Design review of a minibinder against a plant GIY-YIG domain-containing protein

The target is a GIY-YIG domain-containing protein from a flowering plant (Magnoliopsida), and the sequence used may be only one domain of it. The site is made largely of loops, with some strand and helix, and mixes charged and nonpolar side chains.

Target sequence: MRLLSHTFRCVKPPISNPPLSKSSSSSSKDPTLIVKSEPKPKLKQWCVYLIISSNSPIKTYVGVTLDFDRRLKQHNGEIKGGAKATRAGRPWICACTIHGFKDQSQACEFESKWKKVSRKISYEKKEEDVGKLLDDQTLRLLKHRERALGKVKCLFDCSQFEFDWKLDPF

Starting binder, 69 residues: SFTREFERFLEELFERNPIRAIIRAAKAQWENRYALRHGGDGTPEAQRRLDELLERFKRRIEELLRERQ

Folding the sequences together gives this model.
Amino acid sequence: MRLLSHTFRCVKPPISNPPLSKSSSSSSKDPTLIVKSEPKPKLKQWCVYLIISSNSPIKTYVGVTLDFDRRLKQHNGEIKGGAKATRAGRPWICACTIHGFKDQSQACEFESKWKKVSRKISYEKKEEDVGKLLDDQTLRLLKHRERALGKVKCLFDCSQFEFDWKLDPF
Amino acid sequence: SFTREFERFLEELFERNPIRAIIRAAKAQWENRYALRHGGDGTPEAQRRLDELLERFKRRIEELLRERQ
């Protein structure tokens, strides 16, 4: 599972700390609103993202946006402005977001390189997997995008980038 | 209750396949939001509480996955 991430070392990973205890058992549904009280400038940051469909056809999609939460709702038809390419297979689920780009040009270049490298590297889609367990196809597609991402990381100074994997297949 | 039983189901799925557990929770959350937009069976308050529960569950699974690194 971790072999691909060890192959691409453009960014120094932090050292993992010891395992943690299980989460607290909750016995009630008491609502707790977590409100960020920090004064936050309204400066939007360019975000490159990877999403994956949860229903057939199982596909991935790479995009760039100033507001990922809003963009994901658009892809999922919860608000207007979705893309034709993401109408099938809803709902789409966040696999990874990337922040820390200096400007739109850098974010768009990263997005473009990730798409291009994903098309160039070897990918084998097996026809017999179409009707099988979705997690097998999902893992394969996520691994393919992560392999491509590893190559793209070598093309940029990623020291200021923040990679947040939600569905790390490794 | 239904909510507690669903939480237990997602936790069992997490132990076998954490990515599948997140996907299952995301599907449930999306379907619940669809029902809210189109006059579903539950009250808006119950649907909001379920939405929050599923979001907290997804965040917790994501944290656990990162900590395995």
């Amino acid at each position: 599972m971790r072999l691909l991430s060890h192959t691409f070392r453009c960014v120094k990973p932090p050292i993992s700390n010891p395992p943690l205890s299980k989460s607290s058992s909750s016995s009630s549904k008491d609502p707790t609103l977590i409100v960020k009280s920090e004064p936050k400038p309204k400066l939007k940051q360019w975000c490159v993202y990877l999403i994956i469909s949860s229903n057939s056809p199982i596909k991935t999609y790479v995009g760039v946006t100033l507001d990922f939460d809003r963009r994901l709702k658009q892809h999922n038809g919860e608000i207007k402005g979705g893309a034709k390419a993401t109408r099938a297979g809803r709902p789409w689920i966040c696999a990874c977001t990337i922040h820390g780009f200096k400007d739109q040009s850098q974010a768009c270049e990263f997005e473009s390189k990730w798409k291009k490298v994903s098309r160039k590297i070897s990918y084998e889609k097996k026809e017999e997997d179409v009707g099988k367990l979705l997690d097998d196809q999902t893992l394969r597609l996520l691994k393919h995008r992560e392999r491509a991402l590893g190559k793209v990381k070598c093309l940029f100074d990623c020291s200021q980038f923040e990679f947040d994997w939600k569905l790390d297949p490794f | 209750s239904f909510t507690r039983e669903f939480e237990r189901f997602l936790e069992e799925l997490f132990e076998r396949n954490p990515i599948r557990a997140i996907i299952r929770a995301a599907k449930a959350q999306w379907e619940n939001r669809y029902a809210l937009r189109h006059g579903g069976d539950g009250t808006p308050e119950a649907q909001r509480r379920l939405d929050e529960l599923l979001e907290r569950f997804k965040r917790r699974i994501e944290e656990l996955l990162r900590e395995r690194q």

The binder's second helix runs across the target from Leu167, past Ser54 and Ile93, to Glu78, while its third helix lies beside target residues Asp164 to Asp168. All structures and outcomes here are computed, and none has been confirmed by experiment. Each variant is made from and compared with the parent sequence, meaning the best design up to that point.

The first variant combines p.Arg33Lys and p.Arg66Lys. Binder Arg33 forms a salt bridge with target Glu78, and binder Arg66 forms one with target Asp164, near the like charge of Lys166. With these changes, the target is predicted to find the binder a looser partner. No reliable pose emerges. Lysine keeps the charge, so arginine's reach or hydrogen-bonding geometry may matter at either position.

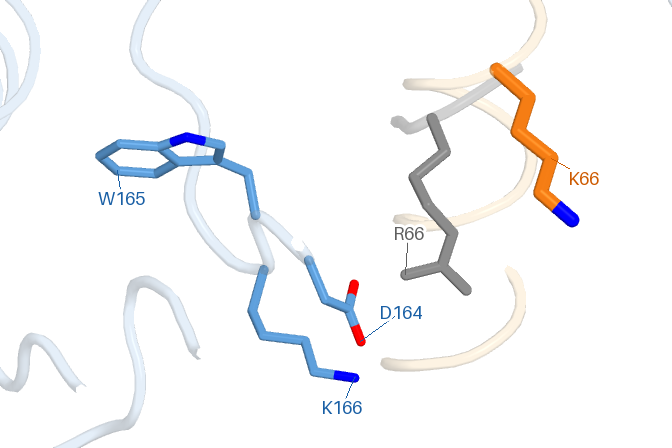
The p.Arg66Lys change is overlaid on the parent pose near target Asp164 and Lys166, with the old side chain gray, the new one orange and target residues blue. Here and below, any dashes link polar atoms that lie close in one sampled model; a bond that most other predictions lack is treated as absent in the text.

In p.Leu65Lys, the residue replaced is a third-helix leucine that only grazes target Lys166. The change produces much tighter predicted binding and enters the parent sequence. The lysine hydrogen-bonds to the backbone of target Trp165, and the pose adjusts so that binder Ile23 meets target Leu167. A long side chain with a donor at its tip probably suits this strand because it can engage backbone that leucine cannot.

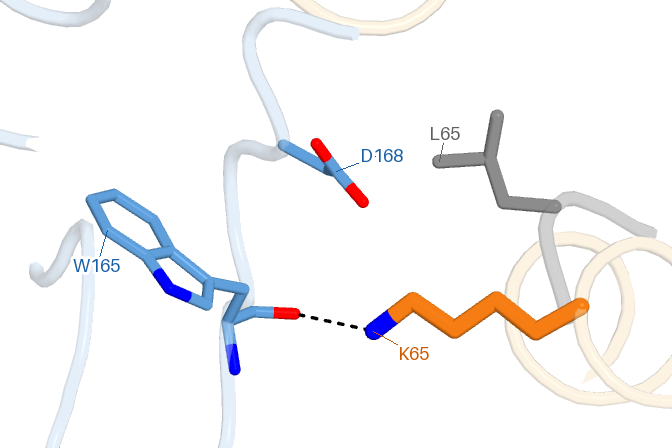
The p.Leu65Lys change is shown near target Trp165 and Asp168, with the old binder overlaid on the new pose.

The changes p.Ile23Tyr and p.Ala26Thr fall in the second helix. Both original residues rest against target Ile93, and the isoleucine also touches target Ser54 and Leu167. This variant is predicted to bind far more weakly than the parent sequence. In a shifted pose, the tyrosine gives up target Leu167 and reaches Ile52, Thr138 and the Ser53 backbone, while the threonine stays on Ile93. Despite the added contacts, the extra bulk may keep the helix from seating well.

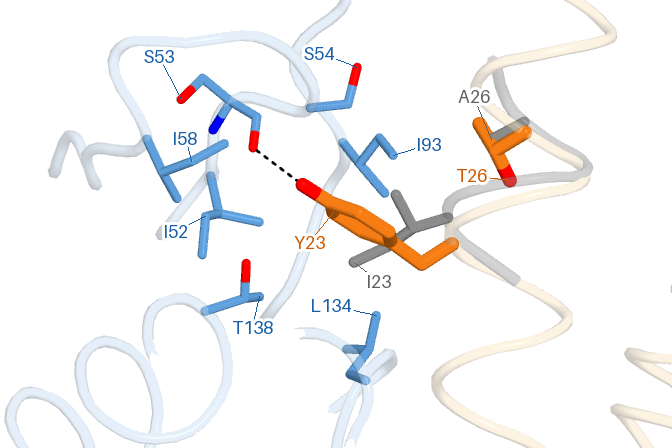
The p.Ile23Tyr and p.Ala26Thr changes are shown among target Ile52, Ser53, Ser54, Ile93 and Thr138.

In the first helix, p.Phe6His and p.Phe9Glu replace phenylalanines that have no lasting contact with the target. With both in place, the target is expected to find the binder a tighter partner, and both are carried forward. The pose shifts, but neither new residue engages the target, so the contacts do not explain the gain.

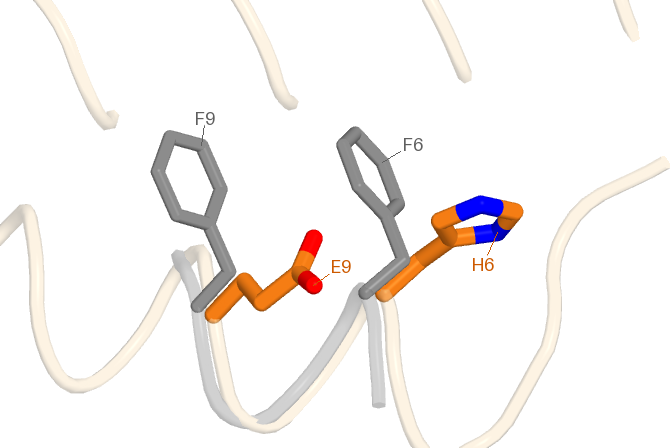
The p.Phe6His and p.Phe9Glu changes are shown, with no target residue near enough to draw.

The next variant carries p.Ile19Ala and p.Arg33Glu. Binder Ile19 lies against target Leu142 and Leu167, and binder Arg33 pairs with target Glu78. The predicted result is weaker binding. The binder adopts a different pose, with the alanine touching target Leu139 and the glutamate finding no partner. Lost hydrophobic bulk and a negative charge facing target Glu78 are both plausible causes.

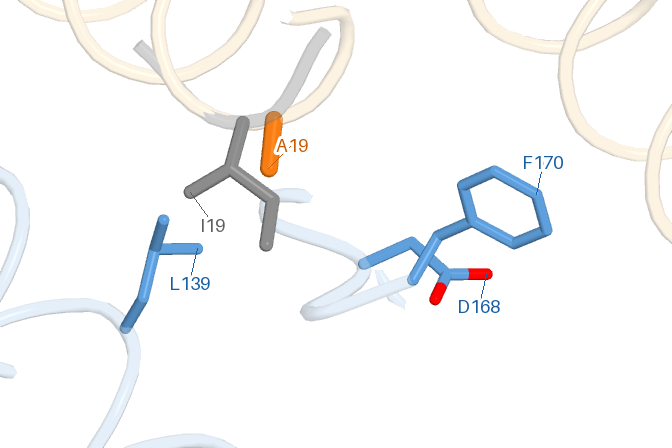
The p.Ile19Ala change is shown near target Leu139, Asp168 and Phe170, with the old binder overlaid on the new pose.

Another variant joins p.Ile23Tyr to p.Arg68Met. Binder Ile23 now touches target Ser54 and Leu167, and binder Arg68 hydrogen-bonds to the backbone of target Phe170. As modelled, this binder holds far more weakly than the parent sequence. The methionine makes no stable contact, the tyrosine again reaches target Ile52 and Thr138, and the pose moves. Two large losses sharing the tyrosine suggest that it is too big here, although it is never tested alone.

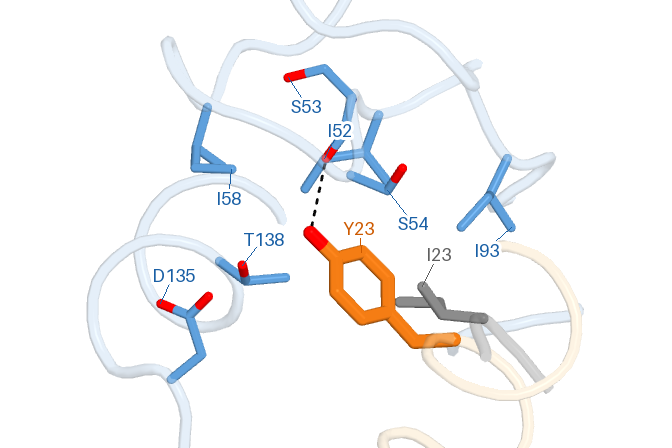
The p.Ile23Tyr change is shown among target Ile52, Ser53, Ser54, Ile93 and Thr138.

The change p.Lys27Trp replaces a second-helix lysine that lies along target Ser54 and Pro91 and hydrogen-bonds to Asn55. With tryptophan there, the target is predicted to find the binder a much looser partner. The complex cannot be modelled with confidence. A rigid, bulky ring is probably a poor substitute for a slender chain with a polar tip between these loops.

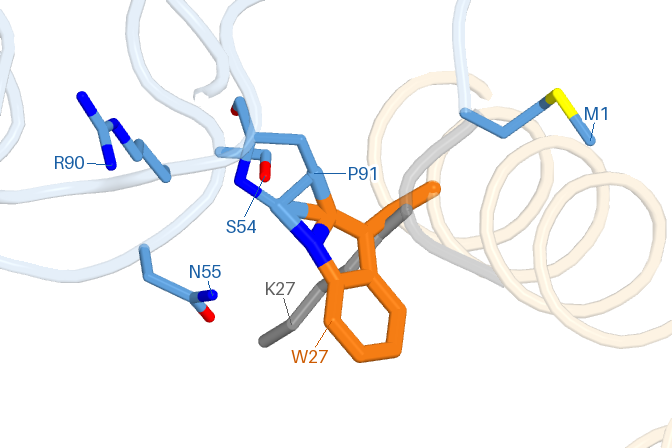
The p.Lys27Trp change is shown near target Ser54, Asn55, Arg90 and Pro91.

In p.Lys65Arg, the outgoing lysine has a salt bridge to target Asp164 as well as its bond to the Trp165 backbone. What this produces is weaker computed binding. Arginine keeps the backbone bond and leans on target Trp165, but pairs with Asp168 instead, and binder Trp30 loses touch with target Arg90. The larger charged group may draw the binder into a less favorable position.

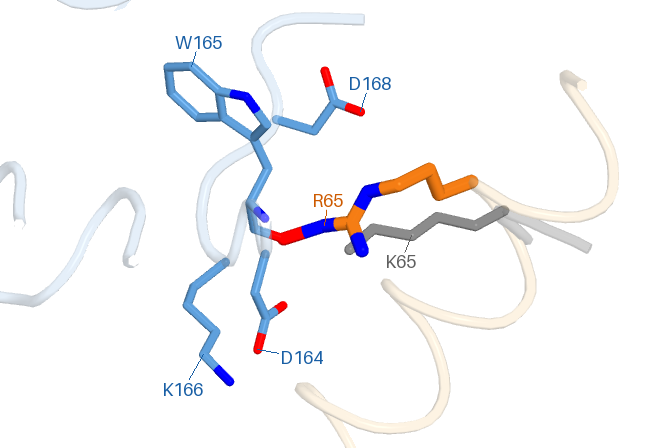
The p.Lys65Arg change is shown beside target Asp164, Trp165, Lys166 and Asp168.

The pair p.Trp30Lys and p.Lys65Ala alters that same lysine and a second-helix tryptophan. Binder Trp30 spreads over target Asn76, Glu78, Arg90 and Pro91, hydrogen-bonding to Glu78 and the Asn76 backbone. The variant is predicted to bind far more weakly than the parent sequence. Its placement is uncertain, plausibly because both interface helices lose an attachment at once.

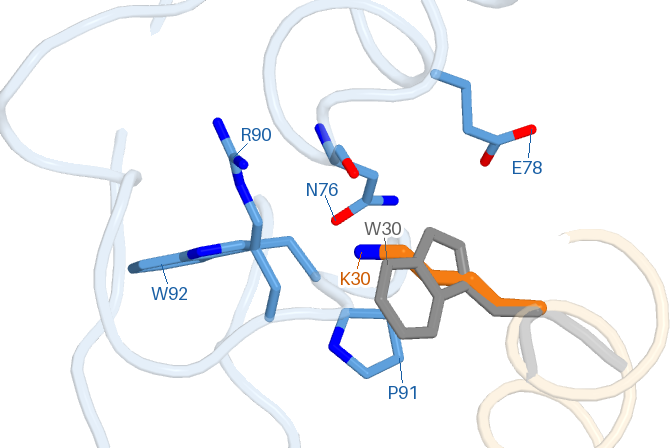
The p.Trp30Lys change is overlaid on the parent pose near target Asn76, Glu78, Arg90 and Pro91.

Early in the second helix, p.Arg20Pro replaces an arginine with no consistent target contact in the parent sequence. If this change is built in, the target is expected to find the binder a far looser partner. There is no dependable pose to inspect. Proline lacks a backbone hydrogen-bond donor and restricts the chain, so it may distort the helix that presents much of the interface.

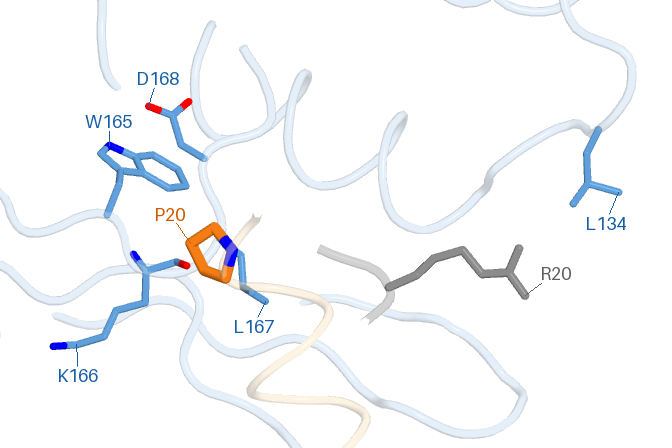
The p.Arg20Pro change is overlaid on the parent pose near target Leu134 and Trp165 to Asp168.

The changes p.Arg33Lys and p.Arg37His both face target Glu78, whose side chain pairs with binder Arg33 and whose backbone bonds to binder Arg37. Together they give weaker predicted binding. The lysine preserves the salt bridge, but the histidine disengages, and the third helix loses its links to target Asp164 and the Phe170 backbone. The cost may come from the shifted pose as much as from either local change.

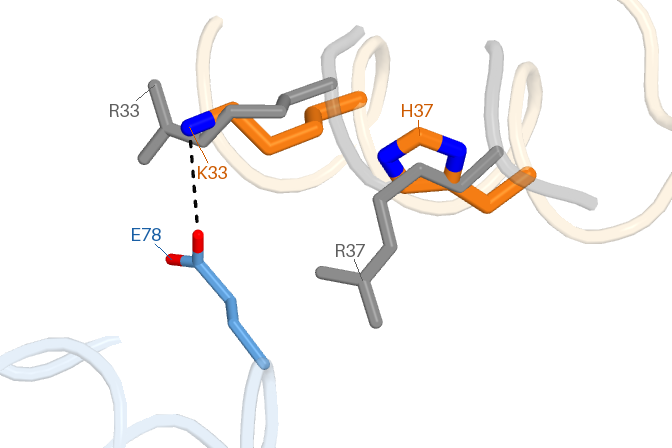
The p.Arg33Lys and p.Arg37His changes are shown beside target Glu78.

With p.Trp30Tyr, a different aromatic ring replaces the one covering target Asn76, Glu78, Arg90 and Pro91. This binder is computed to bind more weakly than the parent sequence. Tyrosine retains much of the packing and the hydrogen bond to target Glu78, but loses Arg90 and the Asn76 backbone bond. Binder Arg33 and Arg37 also lose their bonds to target Glu78, suggesting that the smaller ring seats this end of the helix differently.

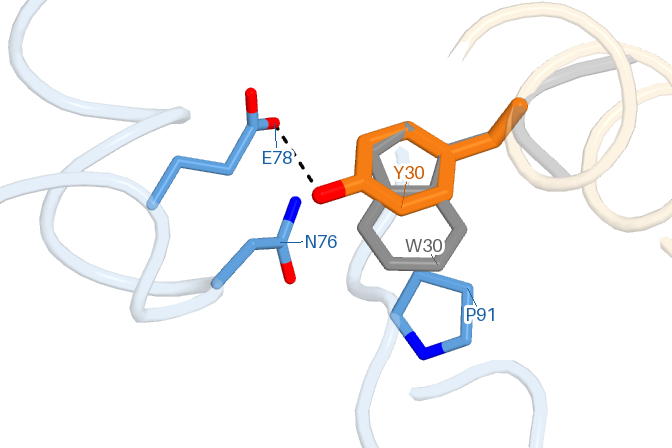
The p.Trp30Tyr change is shown near target Asn76, Glu78 and Pro91, with the old binder overlaid on the new pose.

The change p.Trp30Val puts a small branched side chain over the same patch. The target is predicted to find this binder a looser partner. Valine reaches only target Pro91, and the altered pose brings binder Arg33 and Arg37 near the positive charge of target Lys73. The patch appears to favor the broad face of tryptophan.

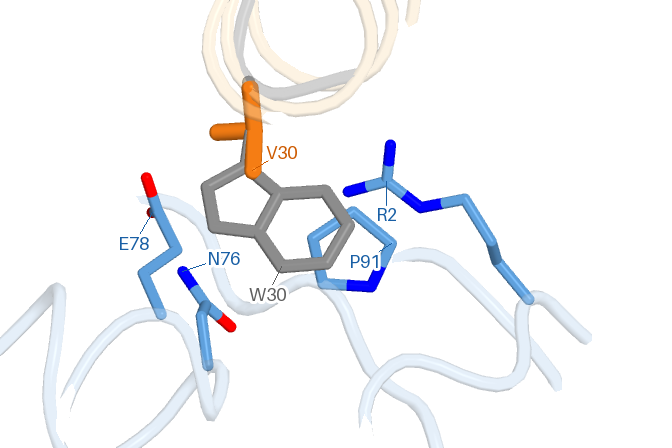
The p.Trp30Val change is shown near target Asn76, Glu78 and Pro91, with the old binder overlaid on the new pose.

In p.Arg37Lys, the arginine bonded to the backbone of target Glu78 is changed alone. Predicted binding is essentially unaltered, and the parent sequence is kept. The lysine only brushes target Glu78, and binder Arg68 loses its bond to the target Phe170 backbone. Neither hydrogen bond seems to contribute much.

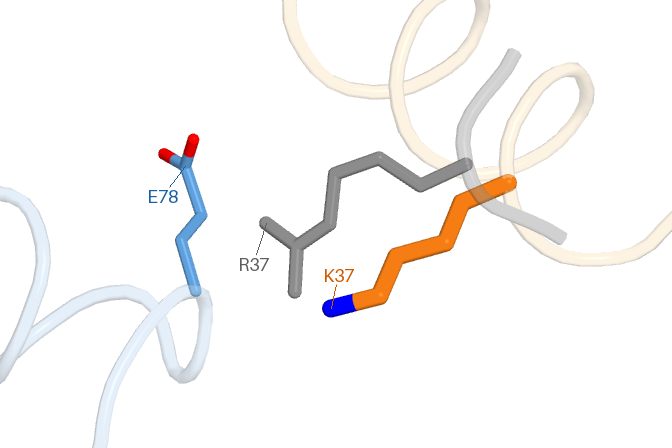
The p.Arg37Lys change is shown beside target Glu78.

The neighboring changes p.Ala26Met and p.Lys27Val replace the alanine on target Ile93 and the lysine that meets target Ser54, Asn55 and Pro91. The variant is expected to bind more weakly than the parent sequence. Methionine adds contacts with target Lys166 and Leu167, but valine keeps only Pro91, and the pose shifts. Losing the lysine's hydrogen bond is a likely cost, though the methionine's bulk may also contribute.

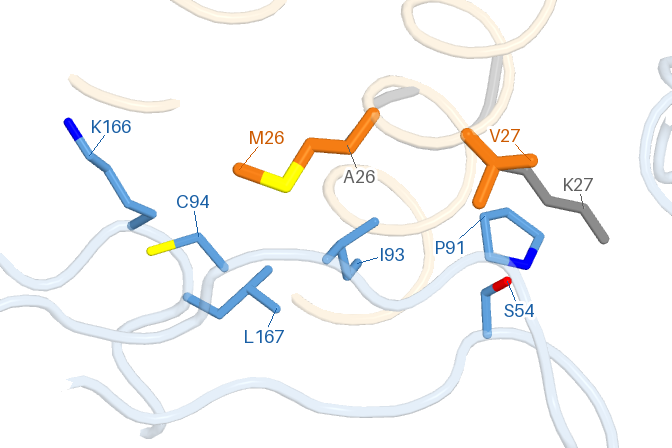
The p.Ala26Met and p.Lys27Val changes are shown near target Ser54, Pro91, Ile93 and Leu167, with the old binder overlaid on the new pose.

The pair p.Lys27Leu and p.Lys65Glu replaces the lysine bonded to target Asn55 and the lysine that engages target Asp164 and Trp165. The outcome is much weaker predicted binding, with no trustworthy pose. Neither new side chain can donate the original hydrogen bonds, and the glutamate may be repelled by target Asp164 and Asp168.

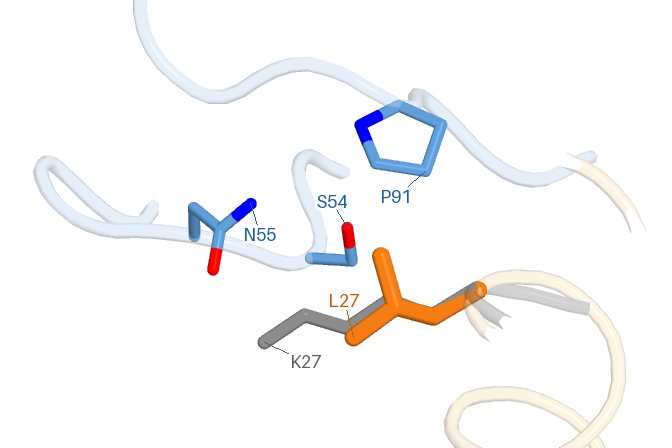
The p.Lys27Leu change is overlaid on the parent pose near target Ser54, Asn55 and Pro91.

In the second helix, p.Ile22Trp and p.Trp30Lys replace an isoleucine touching target Leu167 and the tryptophan over target Asn76, Glu78, Arg90 and Pro91. This binder is modelled as binding far more weakly than the parent sequence. Its position is unresolved. The result agrees with the other replacements of binder Trp30, although crowding at position 22 could add to the loss.

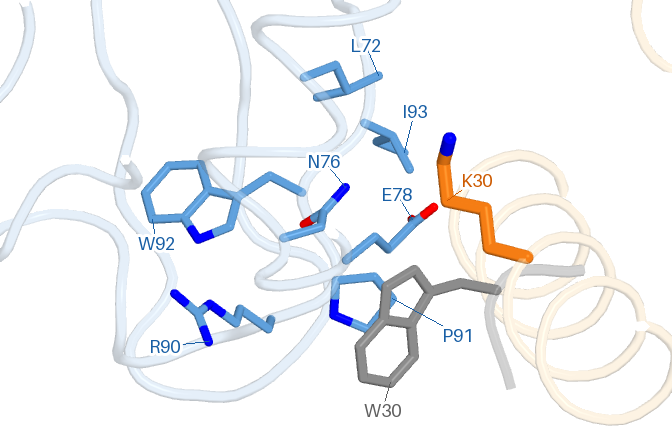
The p.Trp30Lys change is shown among target Asn76, Glu78, Arg90, Pro91 and Trp92.

The changes p.Arg37Gln and p.Ile61Phe replace the arginine on the target Glu78 backbone and a third-helix isoleucine with no regular target contact. With both introduced, the target is predicted to find the binder a tighter partner, and this becomes the parent sequence. The glutamine has no stable partner, while the phenylalanine settles against target Leu167, Asp168 and Phe170. As the pose shifts, binder Arg20 meets target Asp136, and binder Trp30 loses target Arg90 and the Asn76 backbone bond. The new aromatic packing is a plausible explanation, but neither change is tested alone.

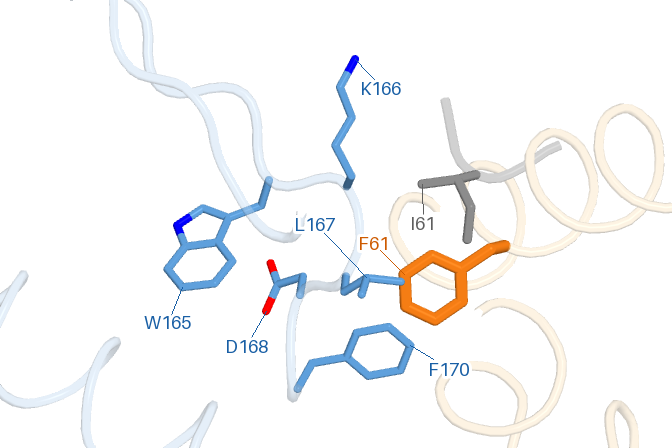
The p.Ile61Phe change is shown near target Leu167, Asp168 and Phe170.

This last variant is the best overall, with a confidently modelled interface and much stronger predicted binding than the starting binder. It carries p.Phe6His, p.Phe9Glu, p.Arg37Gln, p.Ile61Phe and p.Leu65Lys.

Final binder sequence: SFTREHERELEELFERNPIRAIIRAAKAQWENRYALQHGGDGTPEAQRRLDELLERFKRRFEELKRERQ

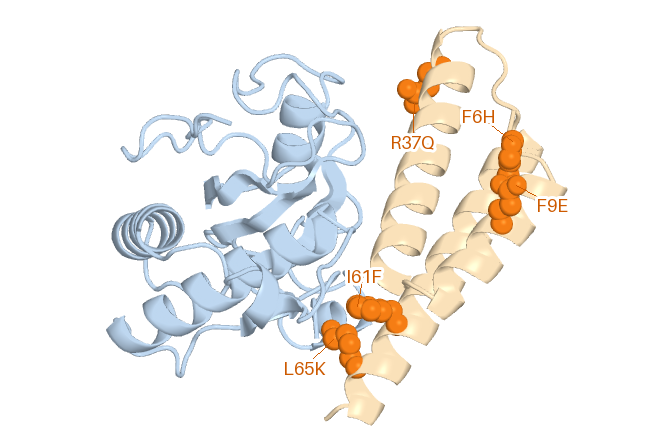
The whole final complex is shown with the target pale blue, the binder pale orange and side chains that differ from the start as orange spheres.

The predictions favor a binder whose second helix presents compact hydrophobic side chains, Ile19, Ile22, Ile23 and Ala26, to the target surface around Leu142, Leu167 and Ile93. Further along, they favor binder Lys27 as a slender donor to target Asn55, binder Trp30 as a broad ring over target Asn76, Glu78 and Pro91, and binder Arg33 as a positive partner for target Glu78. On the third helix, lysine at position 65 is preferred to both leucine and arginine beside the target Trp165 backbone. Binder Phe61 against target Leu167 and Phe170 is also favored, as are polar residues at binder positions 6 and 9, though only on the evidence of paired changes. Binder position 37 appears relatively tolerant.

The predictions disfavor proline at binder position 20, tryptophan at 27 and smaller side chains at 30. With less certainty, since the changes come in pairs, they also argue against trimming binder Ile19, adding bulk at positions 22, 23 or 26, making position 27 aliphatic, and placing acidic residues at 33 or 65, where the target already presents negative charge.